# Antibody Fv mutants against a Desulfovibrionaceae anti-sigma factor antagonist

Target sequence: MALNQIDEGGVVILAVDGNLDGEGTQALEEKVLSLLENGTTKLLFDFSGLDYINSSGLRVLVLAYQRLKKNSGLVAICGVKDYIQEVFEVSGYDKIFPLYSSRADALGGL

Starting Fv: VH: QVQLVQSGAEVKKPGASVKVSCKAFGYTFTSYPIHWVRQAPGQGLEWVGWINTDSGKTNYAQKFQGRVTMTRDTSISTAYMELSRLRSDDTAVYYCARLHSAGVALGIWGQGTMVTVSS VL: DIQMTQSPSSVSASVGDRVTIACRASESIDDDLNWYQQRPGKAPQLLIYAASKLHSGVPSRFSGSGSGTDFTLTINSLQPEDFATYYCQQVYSSPFTFGGGTKLEIK

The site on the anti-sigma factor antagonist centred on the loop from Asp51 to Asn54 and two helical stretches, Ser55 to Arg59 and Asp82 to Val90. It mixed aromatic and aliphatic side chains, including target Tyr52, Tyr83 and Val87, with charged and polar ones.

Antibody residues are marked VH or VL and numbered sequentially along each chain. All complexes were modelled, and every binding outcome was predicted from them rather than measured.

Mutant 1. With serine in place of VH His100, the target was predicted to be engaged about as well as by the starting design. Histidine had made no steady contact, and serine only grazed target Glu86. Nearby, VH Ala102 lost its packing against target Val87 at no evident cost. Histidine was kept.

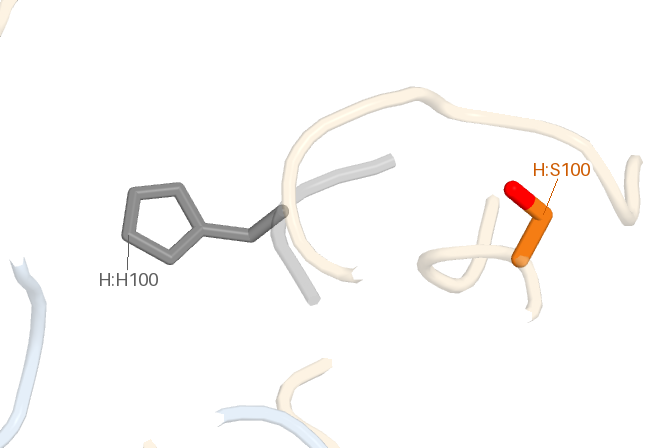
Serine (orange) in place of VH His100 (gray), with the old binder laid onto the new pose; target residues, blue in other close-ups, are too distant to be drawn. Here and below, any dashes link polar atoms that lie close in one sampled model; the text goes by what most predictions agree on, which may be fewer bonds.

Mutant 2. Isoleucine in place of VH His100 appeared to impair predicted binding severely. The mutant could not be placed on the target with confidence. Since histidine had no steady contact to lose, the contacts did not explain the result. The change was dropped.

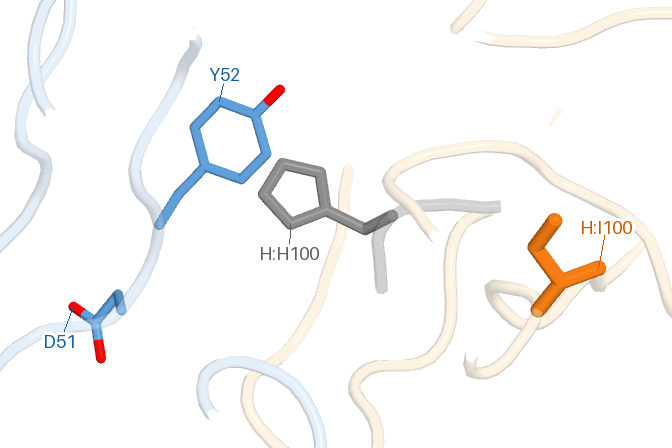
Isoleucine in place of VH His100, laid onto the earlier pose, with target Asp51 and Tyr52.

Mutant 3. The effect of tyrosine in place of VH Lys57 on predicted binding was strongly negative. This CDR-H2 lysine had formed salt bridges with target Asp17 and Asp51, and the mutant gave no reliable pose. Removing a positive charge from beside an acidic patch was the likely cause. Lysine stayed.

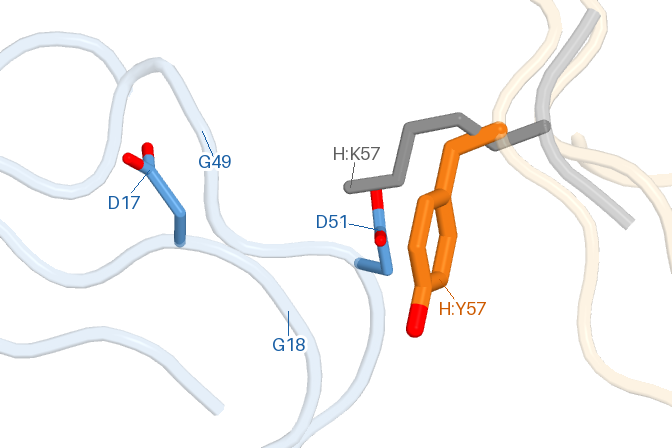
Tyrosine in place of VH Lys57, with target Asp17, Gly18, Gly49 and Asp51.

Mutant 4. Glycine in place of VL Asp30 was worth a look, because it impaired modelled binding. The CDR-L1 aspartate had made a hydrogen bond to target Ser55 and a salt bridge with target Arg59. Glycine, with no side chain to offer either partner, made no lasting contact and was not kept.

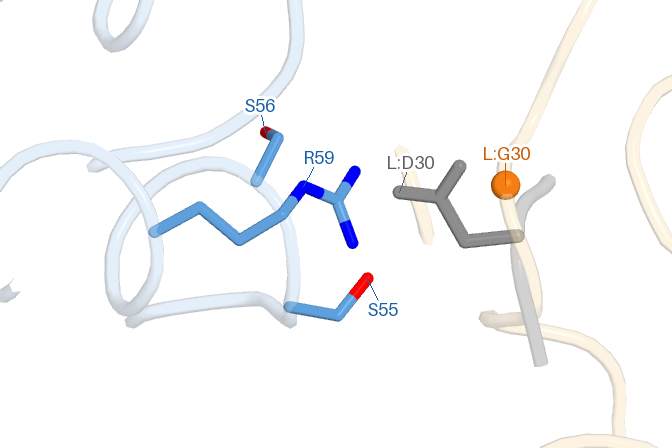
Glycine in place of VL Asp30, with target Ser55, Ser56 and Arg59.

Mutant 5. With methionine in place of VH Asn52, the target was predicted to be engaged better than by the starting design. A hydrogen bond from this CDR-H2 position to target Asp51 gave way to packing against the same residue, while VH Trp50 lost its contact there. The longer, flexible side chain may have fitted the surface well enough to outweigh both losses. This became the best design so far.

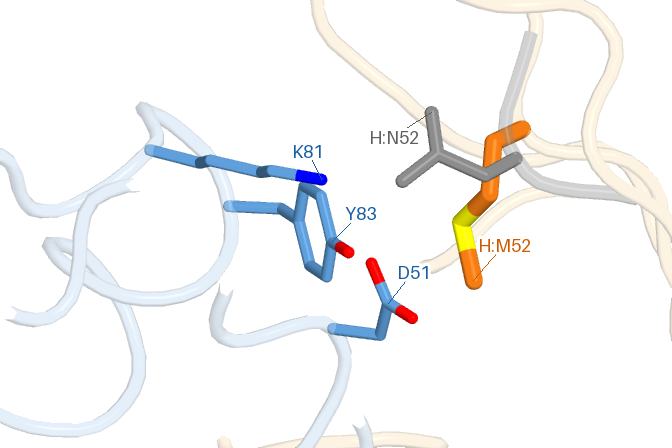
Methionine in place of VH Asn52, with target Asp51, Lys81 and Tyr83.

Mutant 6. Serine in place of VL Phe96 appeared to weaken predicted binding greatly. The CDR-L3 phenylalanine had rested against target Tyr52, and without it the model found no dependable pose. A small polar side chain probably could not cover the tyrosine ring. Phenylalanine was retained.

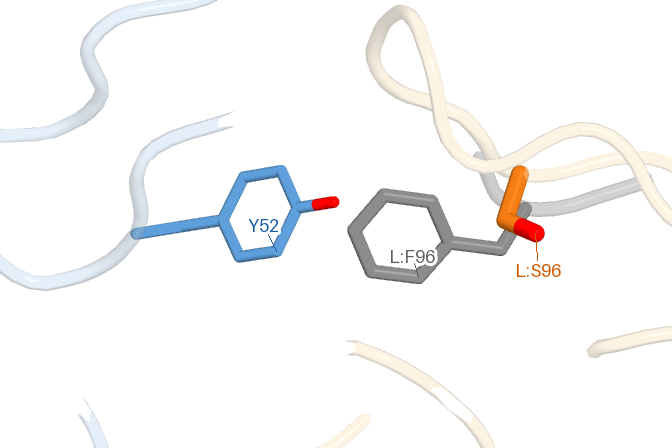
Serine in place of VL Phe96, laid onto the earlier pose, with target Tyr52.

Mutant 7. The computed effect of tyrosine in place of VH Lys57, now alongside VH Met52, was again strongly negative. In this background lysine had formed a salt bridge with target Asp51, whereas tyrosine made no steady contact. This supported the inference that the position needed charge, which a ring could not supply. The change was dropped.

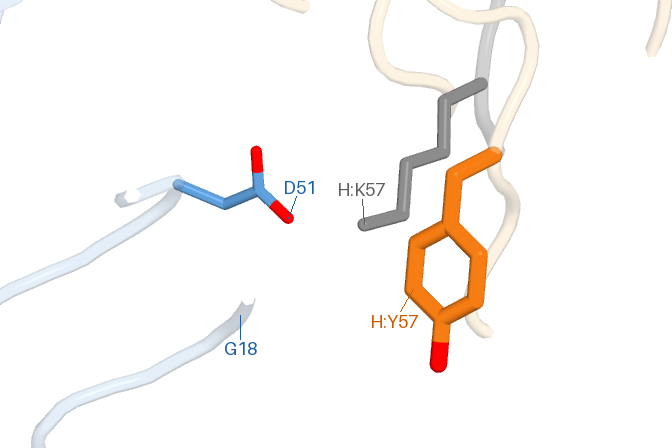
Tyrosine in place of VH Lys57, with target Gly18 and Asp51.

Mutant 8. Tyrosine in place of VL Phe96 was notable because a single added hydroxyl sharply impaired predicted binding. Packing against target Tyr52 was exchanged for a hydrogen bond to target Asp21. Elsewhere, VH Trp50 regained contact with target Asp51, VL Asp31 gained a salt bridge with target Arg59, and VL Asp32 gained a hydrogen bond to target Asn54. Meanwhile, VL Asp30 lost its bond to target Ser55, and VL Tyr92 its packing against target Asn54. Taken with the serine mutant, this suggested that nonpolar contact with target Tyr52 mattered more than the new polar bonds. Phenylalanine stayed.

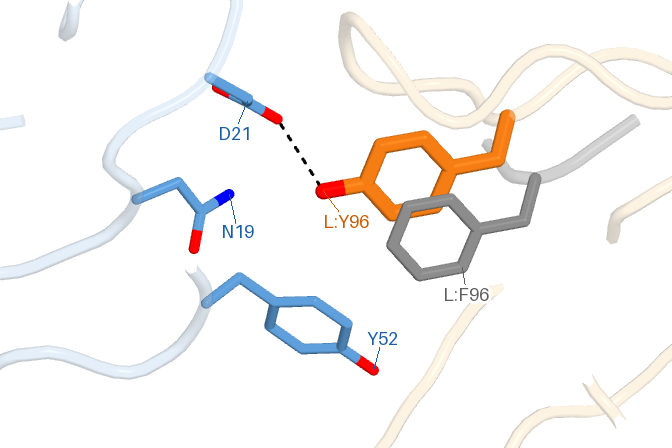
Tyrosine in place of VL Phe96, with target Asn19, Asp21 and Tyr52.

Mutant 9. With serine in place of VL Asp32, the modelled target was engaged less well than by the best design so far. The CDR-L1 aspartate had hydrogen-bonded to both the backbone and the side chain of target Ser55, which serine only brushed. Serine was probably too short to stand in for the carboxylate, and it was not kept.

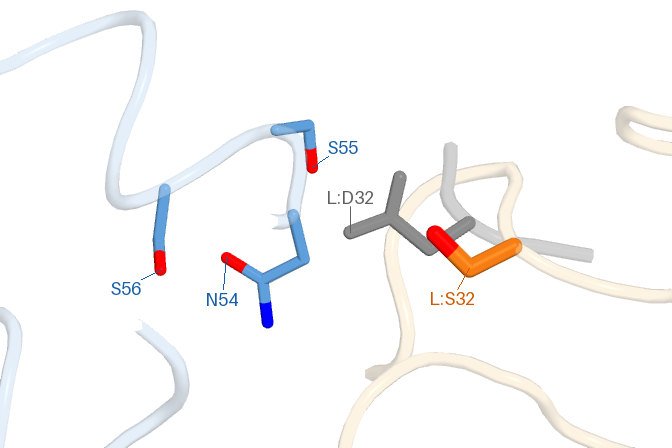
Serine in place of VL Asp32, with target Asn54, Ser55 and Ser56.

Mutant 10. Tyrosine in place of VH Leu99 appeared to improve predicted binding. At this CDR-H3 position, both residues packed against target Tyr83, so no new partner accounted for the gain. A flat aromatic ring may have matched the target's ring better than branched leucine did. The change was carried forward.

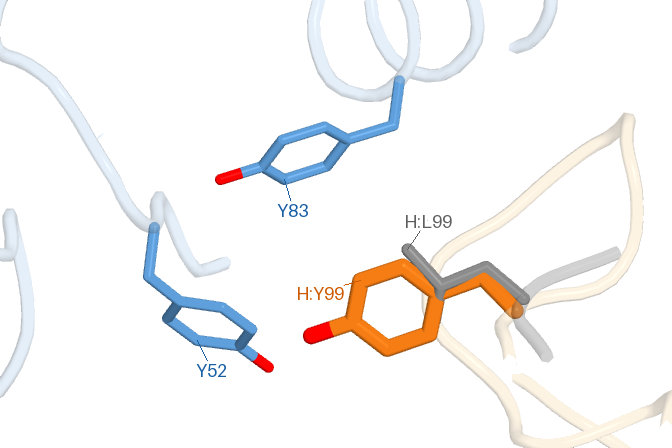
Tyrosine in place of VH Leu99, with target Tyr52 and Tyr83.

Mutant 11. The effect of valine in place of VL Ser94 on predicted binding was about neutral. Both residues made only glancing contact with target Asn19 and Asp21, which may explain why exchanging a polar side chain for a nonpolar one mattered so little. Serine remained.

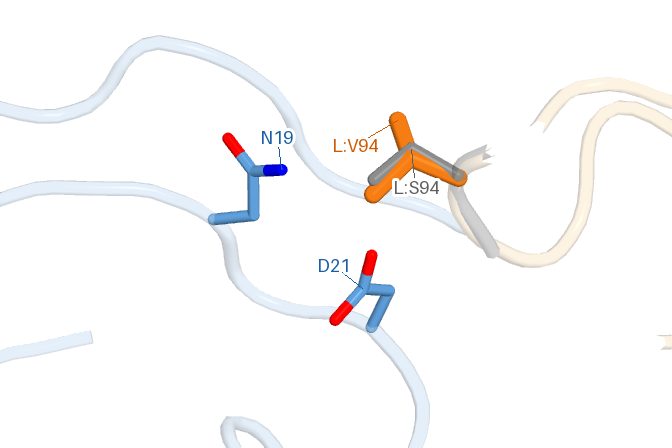
Valine in place of VL Ser94, with target Asn19 and Asp21.

Mutant 12. Isoleucine in place of VH His100, now beside VH Tyr99, was worth a second look, because it again impaired predicted binding, though less severely. Both residues only skimmed target Glu86, so the contacts offered no explanation. Since serine had been tolerated earlier, the bulky beta-branched side chain may have disturbed the shape of CDR-H3. Histidine stayed.

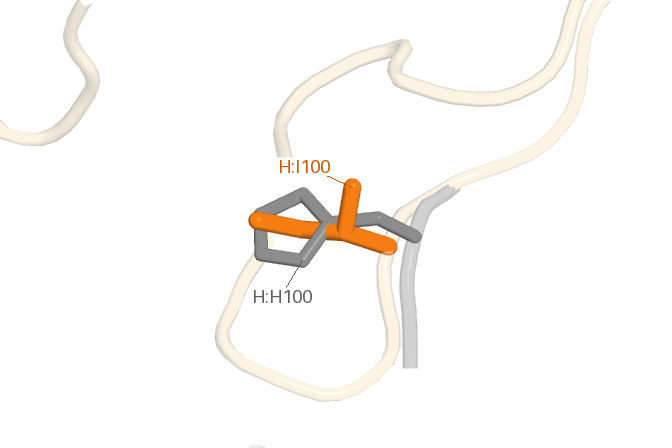
Isoleucine in place of VH His100, with no target residue close enough to be drawn.

Mutant 13. With phenylalanine in place of VH Val104, the target was predicted to be engaged better than by the best design so far. Valine had packed only against target Tyr52. Phenylalanine kept that contact and also reached target Ile53, Tyr83, Ile84 and Val87, apparently filling a hydrophobic hollow between loop and helix. This CDR-H3 change was carried forward.

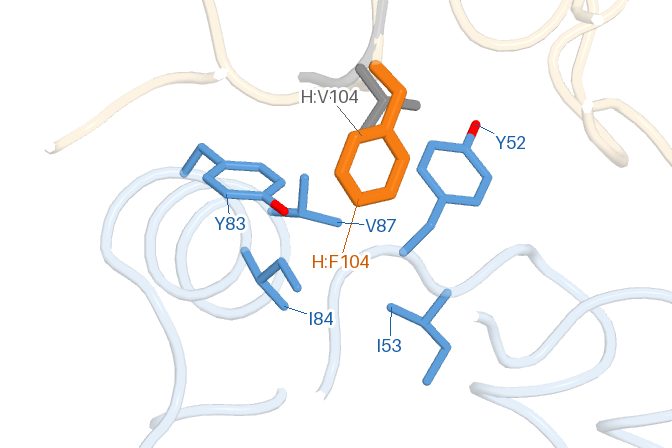
Phenylalanine in place of VH Val104, with target Tyr52, Ile53, Tyr83, Ile84 and Val87.

Mutant 14. Isoleucine in place of VH Phe104 appeared to impair computed binding. It still met target Tyr52 and Val87 but no longer packed against target Ile53, Tyr83 or Ile84, and VL Tyr92 lost contact with target Ser56. As with valine, hydrophobic character seemed insufficient without the reach of the ring. Phenylalanine was retained.

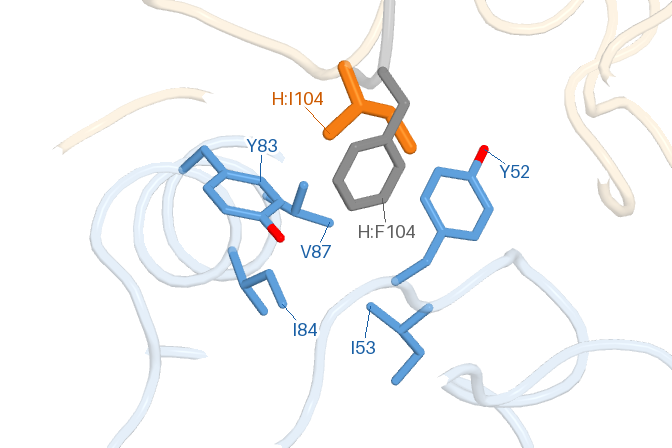
Isoleucine in place of VH Phe104, with target Tyr52, Ile53, Tyr83, Ile84 and Val87.

Mutant 15. The predicted effect of tyrosine in place of VH Pro33 was strongly negative. Proline had lain against target Tyr83, and the mutant had no trustworthy pose. The much larger side chain may have crowded the interface, or CDR-H1 may have depended on proline's rigidity. The change was dropped.

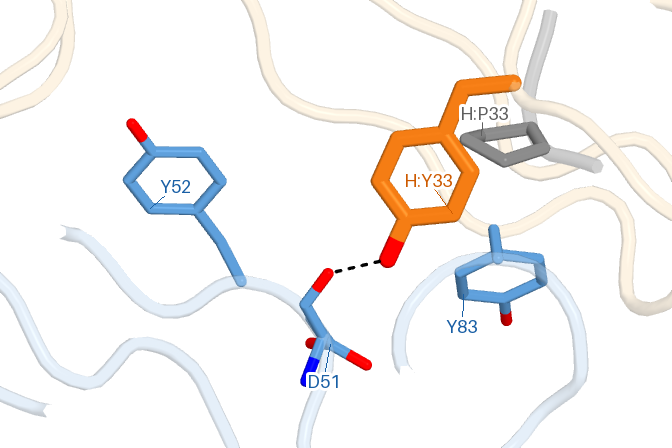
Tyrosine in place of VH Pro33, laid onto the earlier pose, with target Asp51, Tyr52 and Tyr83.

Mutant 16. Glycine in place of VH Ala102 was worth a look, because it improved predicted binding. Alanine had by then been packing against target Val90, whereas glycine made a backbone hydrogen bond to target Glu86. VH Ser31 also gained a backbone-to-backbone hydrogen bond with target Tyr83, and VH Lys57 gained packing against target Asp51. Removing the methyl group may have let CDR-H3 settle closer. This became the best design so far.

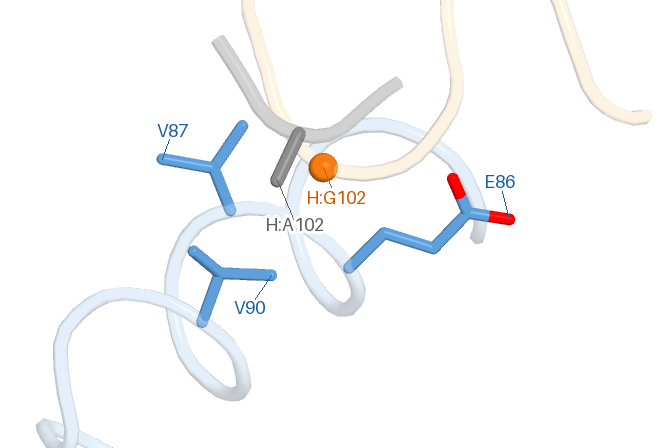
Glycine in place of VH Ala102, with target Glu86, Val87 and Val90.

Mutant 17. With isoleucine in place of VL Val91, the target was predicted to be engaged about as well as by the best design so far. Both residues hydrogen-bonded to target Tyr52 through their backbone, so a slightly longer side chain probably had little to add. Valine was kept.

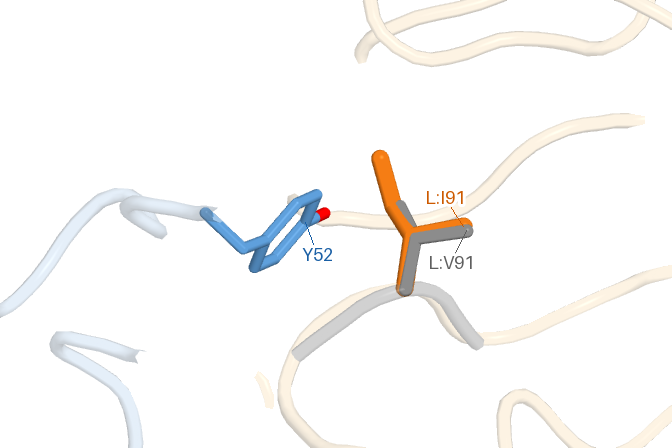
Isoleucine in place of VL Val91, with target Tyr52.

The best design overall was mutant 16, which combined VH Met52, Tyr99, Gly102 and Phe104 with an unchanged VL. It was predicted to bind far better than the starting Fv, and its interface was modelled with confidence.

Final Fv: VH: QVQLVQSGAEVKKPGASVKVSCKAFGYTFTSYPIHWVRQAPGQGLEWVGWIMTDSGKTNYAQKFQGRVTMTRDTSISTAYMELSRLRSDDTAVYYCARYHSGGFALGIWGQGTMVTVSS VL: DIQMTQSPSSVSASVGDRVTIACRASESIDDDLNWYQQRPGKAPQLLIYAASKLHSGVPSRFSGSGSGTDFTLTINSLQPEDFATYYCQQVYSSPFTFGGGTKLEIK

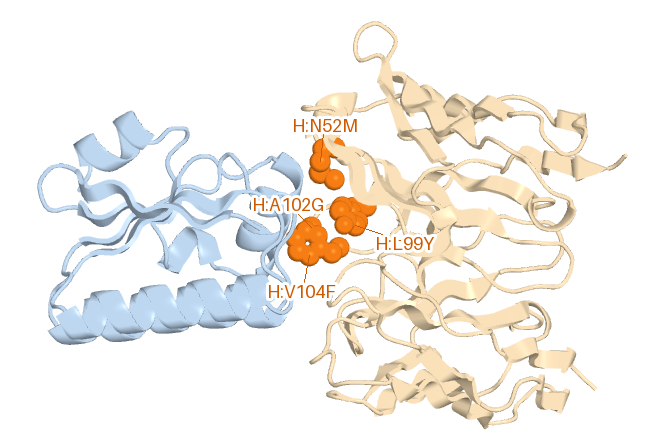
The whole final complex, with the target pale blue, the binder pale orange and the side chains that differ from the start as orange spheres.

The predictions favored a binder that covered the target's hydrophobic centre with aromatic rings: VH Phe104 between loop and helix, VH Tyr99 against target Tyr83, and VL Phe96 against target Tyr52. Nearby they favored compact proline at VH 33, methionine at VH 52, and glycine at VH 102, whose backbone reached target Glu86. Around that centre they favored matched polar partners: VH Lys57 for target Asp17 and Asp51, VL Asp30 for target Ser55 and Arg59, and VL Asp32 for target Ser55.

The models tolerated serine at VH 100, isoleucine at VL 91 and valine at VL 94 without rewarding them. They argued against removing the charges at VH 57, VL 30 or VL 32, shrinking VH 104 to an aliphatic residue, putting a hydroxyl-bearing residue at VL 96, and placing tyrosine at VH 33 or isoleucine at VH 100.